# Side-chain chemistry of a minibinder against a SnoaL-like protein

This site on a SnoaL-like domain-containing protein poses a mixed chemical problem. A binder has to cover nonpolar side chains on a helix and on the C-terminal tail, meet the polar backbone along a strand, and accommodate charges of both signs nearby.

Target sequence: MSGRLTIEKVLGAVDAYISGVARQDREALIRLFAGTAHITGIDEGTMVSVPRDRWIEAVCAPERAGAGSLDYRITSLDVAETVAVVVVRTFYGSFAYADVLTLLGEQDAVRVTGKTFHQYDATADQTPDLLI

Starting design, a helical minibinder of 90 residues: MSKEEAAYRHLDKVERLLREYFEEAGASPEEREKLEKLIAAARKLIAERAANGEEVDLQNIFDALEKGLKEQFGMSSAEINRIELLALED

Folding the sequences together gives this model.
């Protein structure tokens, strides 16, 4: 099936998302996100639902250079043939996020059809050190 | 299945995939020993939390492992996520 999602396609889509935001690559984000996609969540106490183009404009604004991190961790994946839900822990500005991405596999491409996010409180490091 | 059992099962898969990754990369005996120590430390953290009646938070354990892999071996988020995602596939 030409649109079947695989681990490699999901990894590629997530990497394109992370890299697109961190490098402010507007064209990469346009290719990745469906034109009808919305970005929805609670941003510092306020519900937002932003259409793709407005979101891309915001994250690619020159004053936000350096805000997106290349660090991320996929925490969950559920795939049903051509669709998937992937949850990614991401970092932008001073906050960590849980980004829930809905994916659709097309013939030669993977599209993000929507993002719903949770914003964690400030990025206090709670990760234990493993002593070796 | 308990959270402790789930954490150990997922760690077993990640451990196997990490060993394969390091073997394919031509890791030195010193690097392989350091990897084993890091994995052992993750197992110890799980056991200590379970023994103390603390929550065994799978995400927190693997955050710690990821941090160690980055610090000790310079692995990228992309490399680590590939391994962890393949472990979820099993």
């Amino acid at each position: 099936m030409s649109g079947r999602l695989t681990i490699e396609k999901v990894l590629g889509a997530v990497d394109a998302y992370i890299s697109g935001v961190a490098r402010q690559d507007r064209e990469a984000l346009i290719r990745l996100f469906a034109g009808t996609a919305h970005i929805t969540g609670i941003d510092e106490g306020t519900m937002v639902s932003v259409p793709r183009d407005r979101w891309i404009e915001a994250v690619c604004a020159p004053e936000r250079a350096g805000a997106g991190s290349l660090d991320y961790r996929i925490t969950s994946l559920d795939v049903a043939e051509t669709v998937a839900v992937v949850v990614v822990r991401t970092f932008y500005g001073s906050f960590a996020y849980a980004d829930v991405l809905t994916l659709l596999g097309e013939q030669d491409a993977v599209r993000v059809t929507g993002k719903t996010f949770h914003q964690y409180d400030a990025t206090a490091d709670q990760t234990p050190d493993l002593l070796i | 299945m308990s959270k402790e059992e789930a954490a150990y099962r997922h760690l077993d898969k990640v451990e196997r995939l990490l060993r394969e990754y390091f073997e394919e990369a031509g890791a030195s005996p010193e690097e392989r020993e350091k990897l084993e120590k890091l994995i052992a430390a993750a197992r110890k953290l799980i056991a200590e939390r379970a023994a103390n009646g603390e929550e065994v938070d799978l995400q927190n354990i693997f955050d710690a492992l990821e941090k160690g892999l980055k610090e000790q071996f310079g692995m990228s988020s992309a490399e680590i996520n590939r391994i962890e995602l393949l472990a979820l596939e099993d």

All structures and binding effects here are computed rather than measured, so they may be mistaken. Each candidate is made from the baseline, the best design so far, and compared with it. Mutations are always in the binder.

## Q59D

Gln59, in binder helix 3, only grazes target Arg73 and Thr75. Its mutation to aspartate is favored by the calculation and enters the baseline. Asp59 forms a salt bridge with target Arg73, so the gain plausibly comes from turning a marginal contact into a charge pair, even though binder Glu84 loses its own bridge to that arginine.

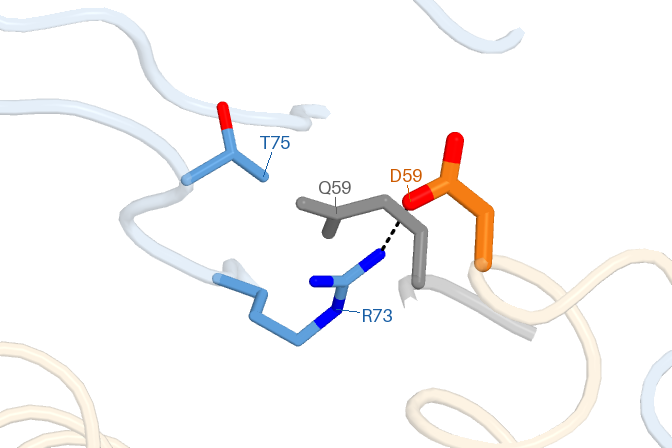
Q59D beside target Arg73 and Thr75, with the old side chain gray, the new one orange and target residues blue. Each close-up shows one of several predicted models, with close polar atoms joined by dashes; the text counts only contacts that most of the models share.

## L45V + N81Y

Leu45, in helix 2, rests on target Pro128. Asn81, in helix 4, lies against target Tyr72, Arg73 and Ile74, hydrogen bonding to the backbone of Tyr72 and Ile74. Predicted affinity is far lower, and the baseline stands. The binder cannot be placed reliably. Tyrosine probably cannot reproduce the small amide's backbone bonds, though the shorter valine may also contribute.

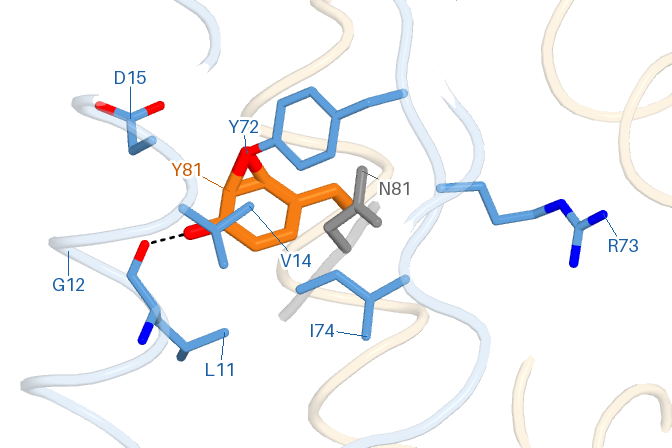
N81Y with target Leu11, Asp15, Tyr72, Arg73 and Ile74.

## L88Y

Leu88, in helix 4, lies against target Thr75 and Ser76. The tyrosine candidate is a poorer predicted binder. Tyr88 hydrogen bonds to the backbone of target Thr75, which apparently does not repay the loss of leucine's packing.

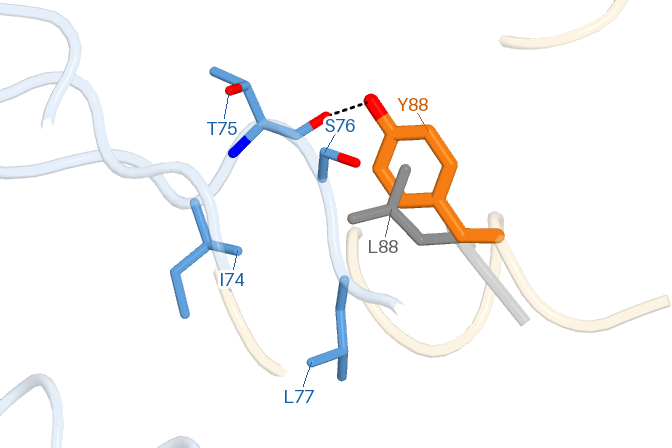
L88Y beside target Ile74, Thr75, Ser76 and Leu77.

## D63Q + R82K

Asp63, in helix 3, forms salt bridges with target Arg73 and Arg89. Arg82, in helix 4, pairs with target Glu8 and leans on Leu11. Together the mutations are expected to reduce affinity. Gln63 makes only glancing contacts, and Lys82 finds no lasting partner. Lost charge pairing and packing may explain the result, but neither position can be singled out.

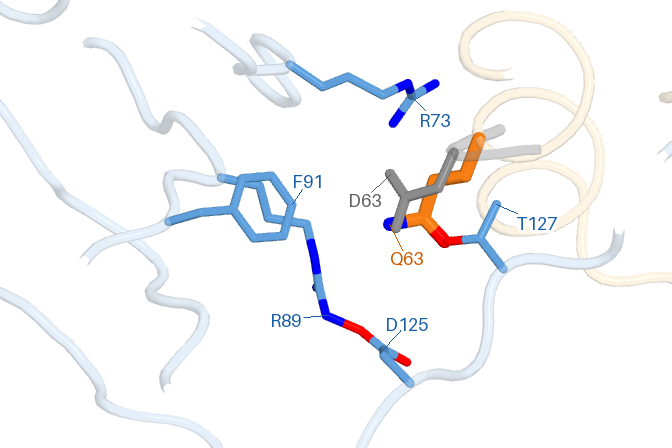
D63Q with target Arg73, Arg89, Asp125 and Thr127.

## D63G + E66H + E89H

Asp63 bridges target Arg73 and Arg89, while Glu66, a helical turn along, skims target Tyr72 and Arg73. Glu89, in helix 4, hardly reaches target Ile7. This candidate is a better predicted binder and becomes the baseline.

Gly63 gives up the salt bridges, but binder Asp59 now pairs with target Arg89 too. His66 settles against target Arg73, and His89 against target Ile7 and Val79. Histidine packing may supply the gain while Asp59 partly covers for the missing acid.

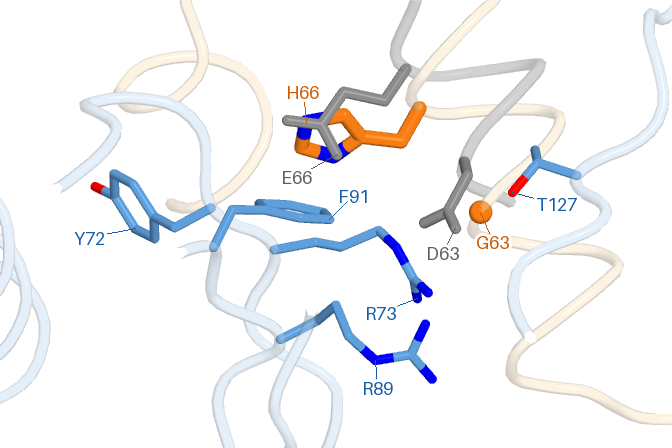
D63G and E66H with target Tyr72, Arg73, Arg89 and Thr127.

## R49F

Arg49, in helix 2, brushes target Pro128. With phenylalanine, predicted affinity is essentially unchanged, and the baseline keeps arginine. Phe49 has no persistent target contact, suggesting that this position is too peripheral to matter much.

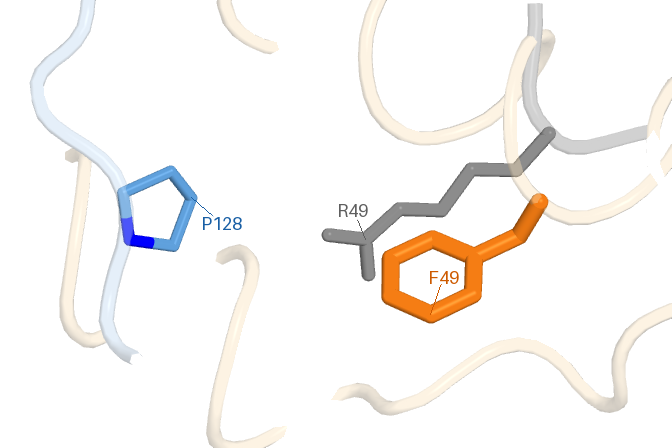
R49F and target Pro128.

## K37P + A42L + Q72K

Lys37 in helix 2 and Gln72 in helix 3 both touch target Ile132, and Ala42 just reaches target Leu130. The combination is computed to be unfavorable. Pro37 and Lys72 still meet Ile132, and Leu42 contacts Leu130, but binder Lys34 and Leu65 lose hold of the target's tail. Proline lacks the backbone NH that a helix uses and may distort helix 2, although its effect is not isolated.

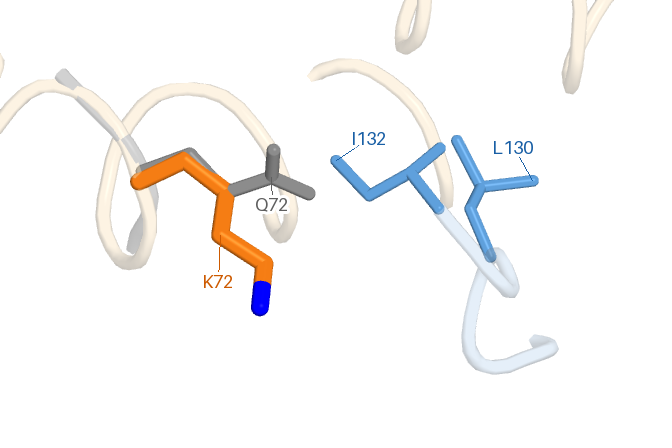
Q72K beside target Leu130 and Ile132.

## A64T + R82K

Ala64, in helix 3, nestles against target Pro128 and Leu130, while Arg82 engages target Glu8 and Leu11. The calculation disfavors this pair. Lys82 preserves arginine's contacts this time. Thr64 touches target Thr127 and Leu130 and hydrogen bonds to the Pro128 backbone, but binder Asn60 loses target Gln126 and Pro128. The branched threonine may be nudging the tail out of place.

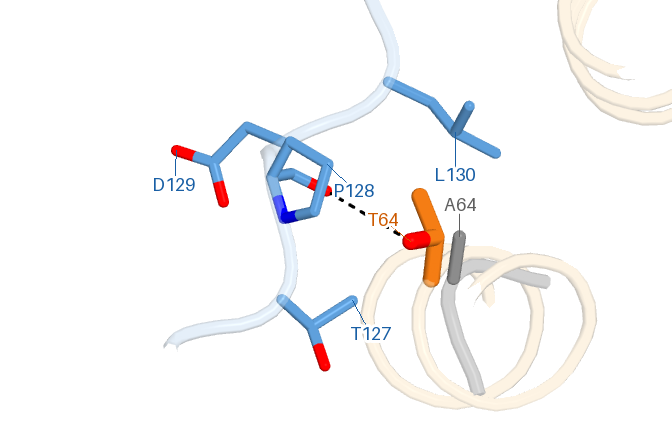
A64T with target Thr127, Pro128, Asp129 and Leu130.

## A41L

Ala41, in helix 2, sits at the edge of contact with target Leu130, Leu131 and Ile132. Leucine is computed to be about neutral and is not carried forward. It packs against that whole stretch, but binder Leu65 loses target Leu130, so one nonpolar contact may simply replace another.

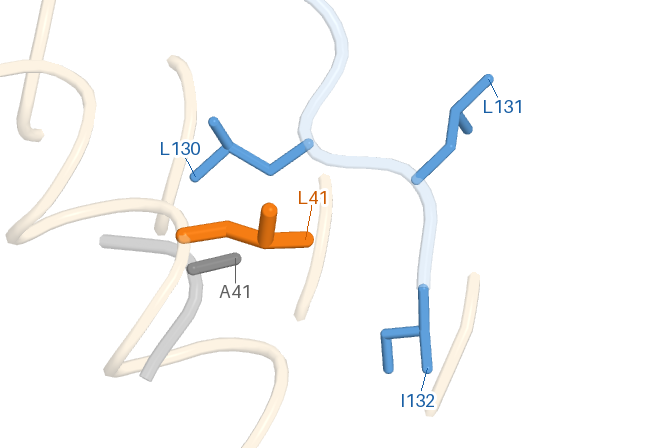
A41L beside target Leu130, Leu131 and Ile132.

## H89E

Binder His89 lies on target Ile7 and Val79, and this mutation restores the starting glutamate. Predicted affinity is lower. Glu89 keeps Ile7 but not Val79, and binder Leu85 and Leu86 lose target Val10 and Ile7, respectively. This single reversion isolates a contribution from histidine, whose ring probably suits the nonpolar patch better than a strongly hydrated carboxylate.

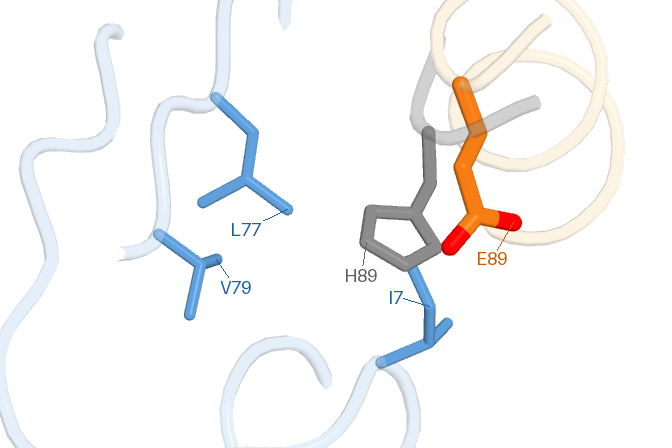
H89E with target Ile7, Leu77 and Val79.

## G63D + H66D + N81M

Gly63 has little contact with the target, His66 rests on target Arg73, and Asn81 bonds to the backbone of target Tyr72 and Ile74. The candidate is disfavored by the calculation.

Asp63 and Asp66 both pair with target Arg73, and Asp63 also with target Arg89, but binder Asp59 loses its bridges to these arginines. Met81 retains packing without the backbone bonds. The acids may be competing for the same partners, while methionine leaves polar backbone groups unmatched.

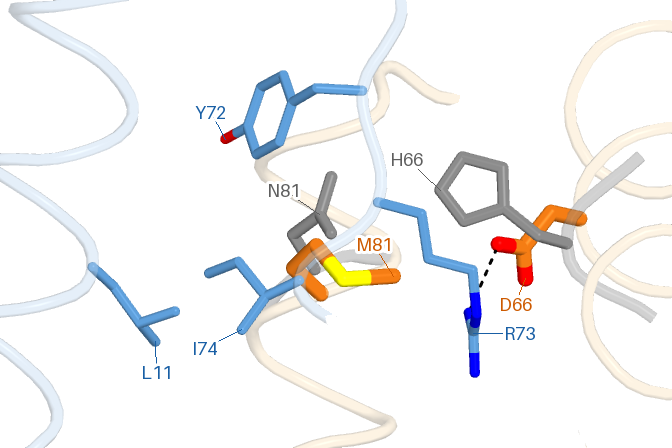
N81M and H66D with target Leu11, Tyr72, Arg73 and Ile74.

## F62Y

Phe62, in helix 3, has only marginal contact with target Arg73. Adding a hydroxyl to make tyrosine is expected to reduce affinity. Tyr62 is just as marginal, so the contacts do not explain the result.

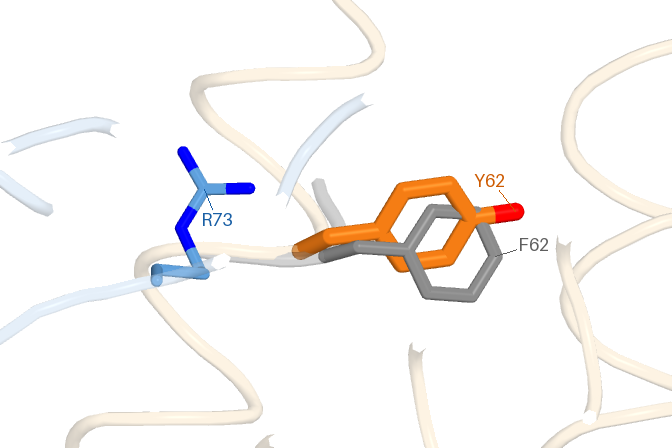
F62Y and target Arg73.

## L38Y + R82Y + L88D

Leu38, in helix 2, meets target Leu130 and Ile132. Arg82 holds target Glu8 and Leu11, and Leu88 covers target Thr75 and Ser76. This candidate is a far poorer predicted binder. Tyr38 keeps leucine's partners, but binder Lys34 and Gln72 lose Ile132. Tyr82 retains Leu11 without the salt bridge, and Asp88 has no stable contact. Losses in separate parts of the interface probably add up.

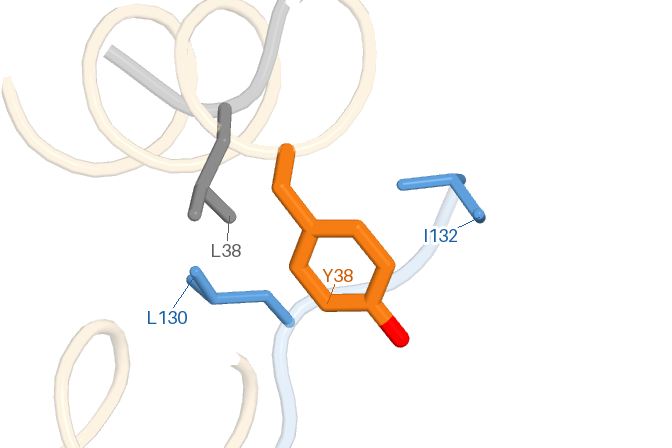
L38Y beside target Leu130 and Ile132.

## A42K + L65Q + N81R

Ala42 grazes target Leu130, Leu65 in helix 3 packs against it, and Asn81 bonds to the target backbone at Tyr72 and Ile74. The set is computed to be strongly unfavorable, and no trustworthy bound arrangement emerges. Arginine may be too long for asparagine's site, and the more polar Lys42 and Gln65 may suit Leu130 poorly.

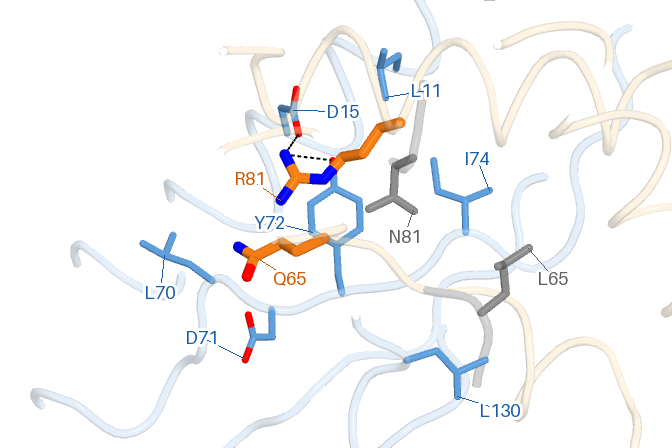
N81R and L65Q with target Leu11, Tyr72, Ile74 and Leu130.

## A41K + L85I

Ala41 scarcely reaches the end of the target's tail. Leu85, in helix 4, sits among target Ile7, Val10, Leu11, Ile74 and Leu77. The mutations are expected to enhance affinity, and both join the baseline.

Lys41 lies along target Leu131 and Ile132, while Ile85 keeps only Leu11, Ile74 and Leu77. Binder His66 and Ser77 gain hydrogen bonds to the backbone of target Tyr72. Lysine's methylene groups offer nonpolar surface, and isoleucine may let the binder seat differently, but their contributions cannot be separated.

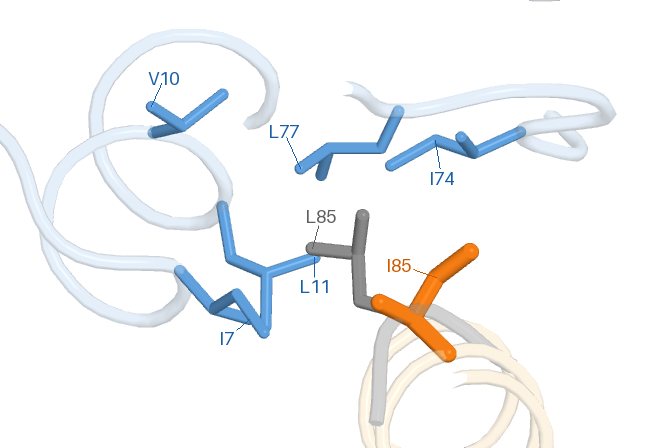
L85I with target Ile7, Val10, Leu11, Ile74 and Leu77.

## A64G + S77T + R82I

Ala64 supports target Pro128 and Leu130. Ser77, in helix 4, touches target Tyr72 and bonds to its backbone, and Arg82 engages target Glu8 and Leu11. Predicted affinity is lower for this candidate. Gly64 barely reaches the tail, Thr77 shifts its hydrogen bond to target Asp71, and Ile82 makes no lasting contact. The lost methyl packing and salt bridge are likely costs.

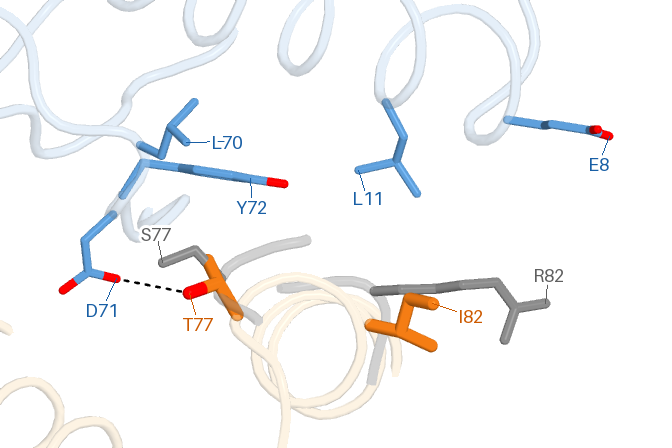
S77T and R82I with target Glu8, Leu11, Asp71 and Tyr72.

## A42V + L88K

Ala42 brushes target Leu130, and in this baseline Leu88 has no consistent partner. The calculation shows no clear preference, so the baseline stays. Val42 remains marginal, while Lys88 hydrogen bonds to the backbone of target Thr75. Such a bond at the rim may offer little over a bond to water.

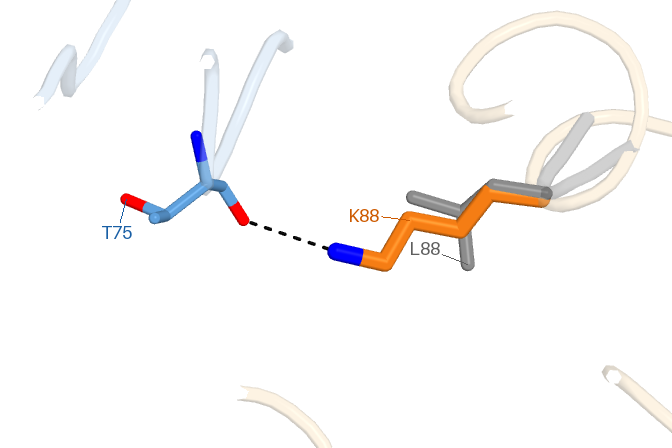
L88K beside target Thr75.

## What the predictions favor

The best design carries A41K + Q59D + D63G + E66H + L85I + E89H. It is a far better predicted binder than the starting design, and its interface is modelled with confidence.

Final sequence: MSKEEAAYRHLDKVERLLREYFEEAGASPEEREKLEKLIAKARKLIAERAANGEEVDLDNIFGALHKGLKEQFGMSSAEINRIEILALHD

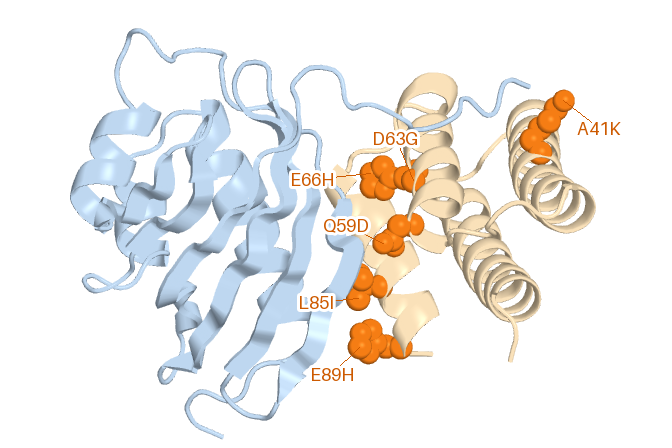
The final complex, with the target pale blue, the binder pale orange and side chains that differ from the start as orange spheres.

Along the target's strand, the predictions favor backbone hydrogen bonding, supplied by binder Asn81, Ser77 and His66. Every candidate that replaces Asn81 is disfavored, although each also carries other mutations. Target Arg73 is served by binder Asp59 and Glu84, with His66 packed against it and glycine at position 63. Crowding more acids there brings no evident benefit.

Against the target's helix, the favored arrangement is an aliphatic Ile85, histidine rather than glutamate at 89, and Arg82 reaching target Glu8. Arg82, too, is replaced only in combinations, all disfavored. The target's tail is held by binder Leu38, the small Ala64, Asn60, Gln72 and the long chains of Lys34, Lys37 and Lys41.

The predictions argue against tyrosine at binder positions 62 and 88 and, less directly, against proline in helix 2 and glycine or threonine at 64. They give little reason to add a contact at the rim or one that displaces a neighbor's.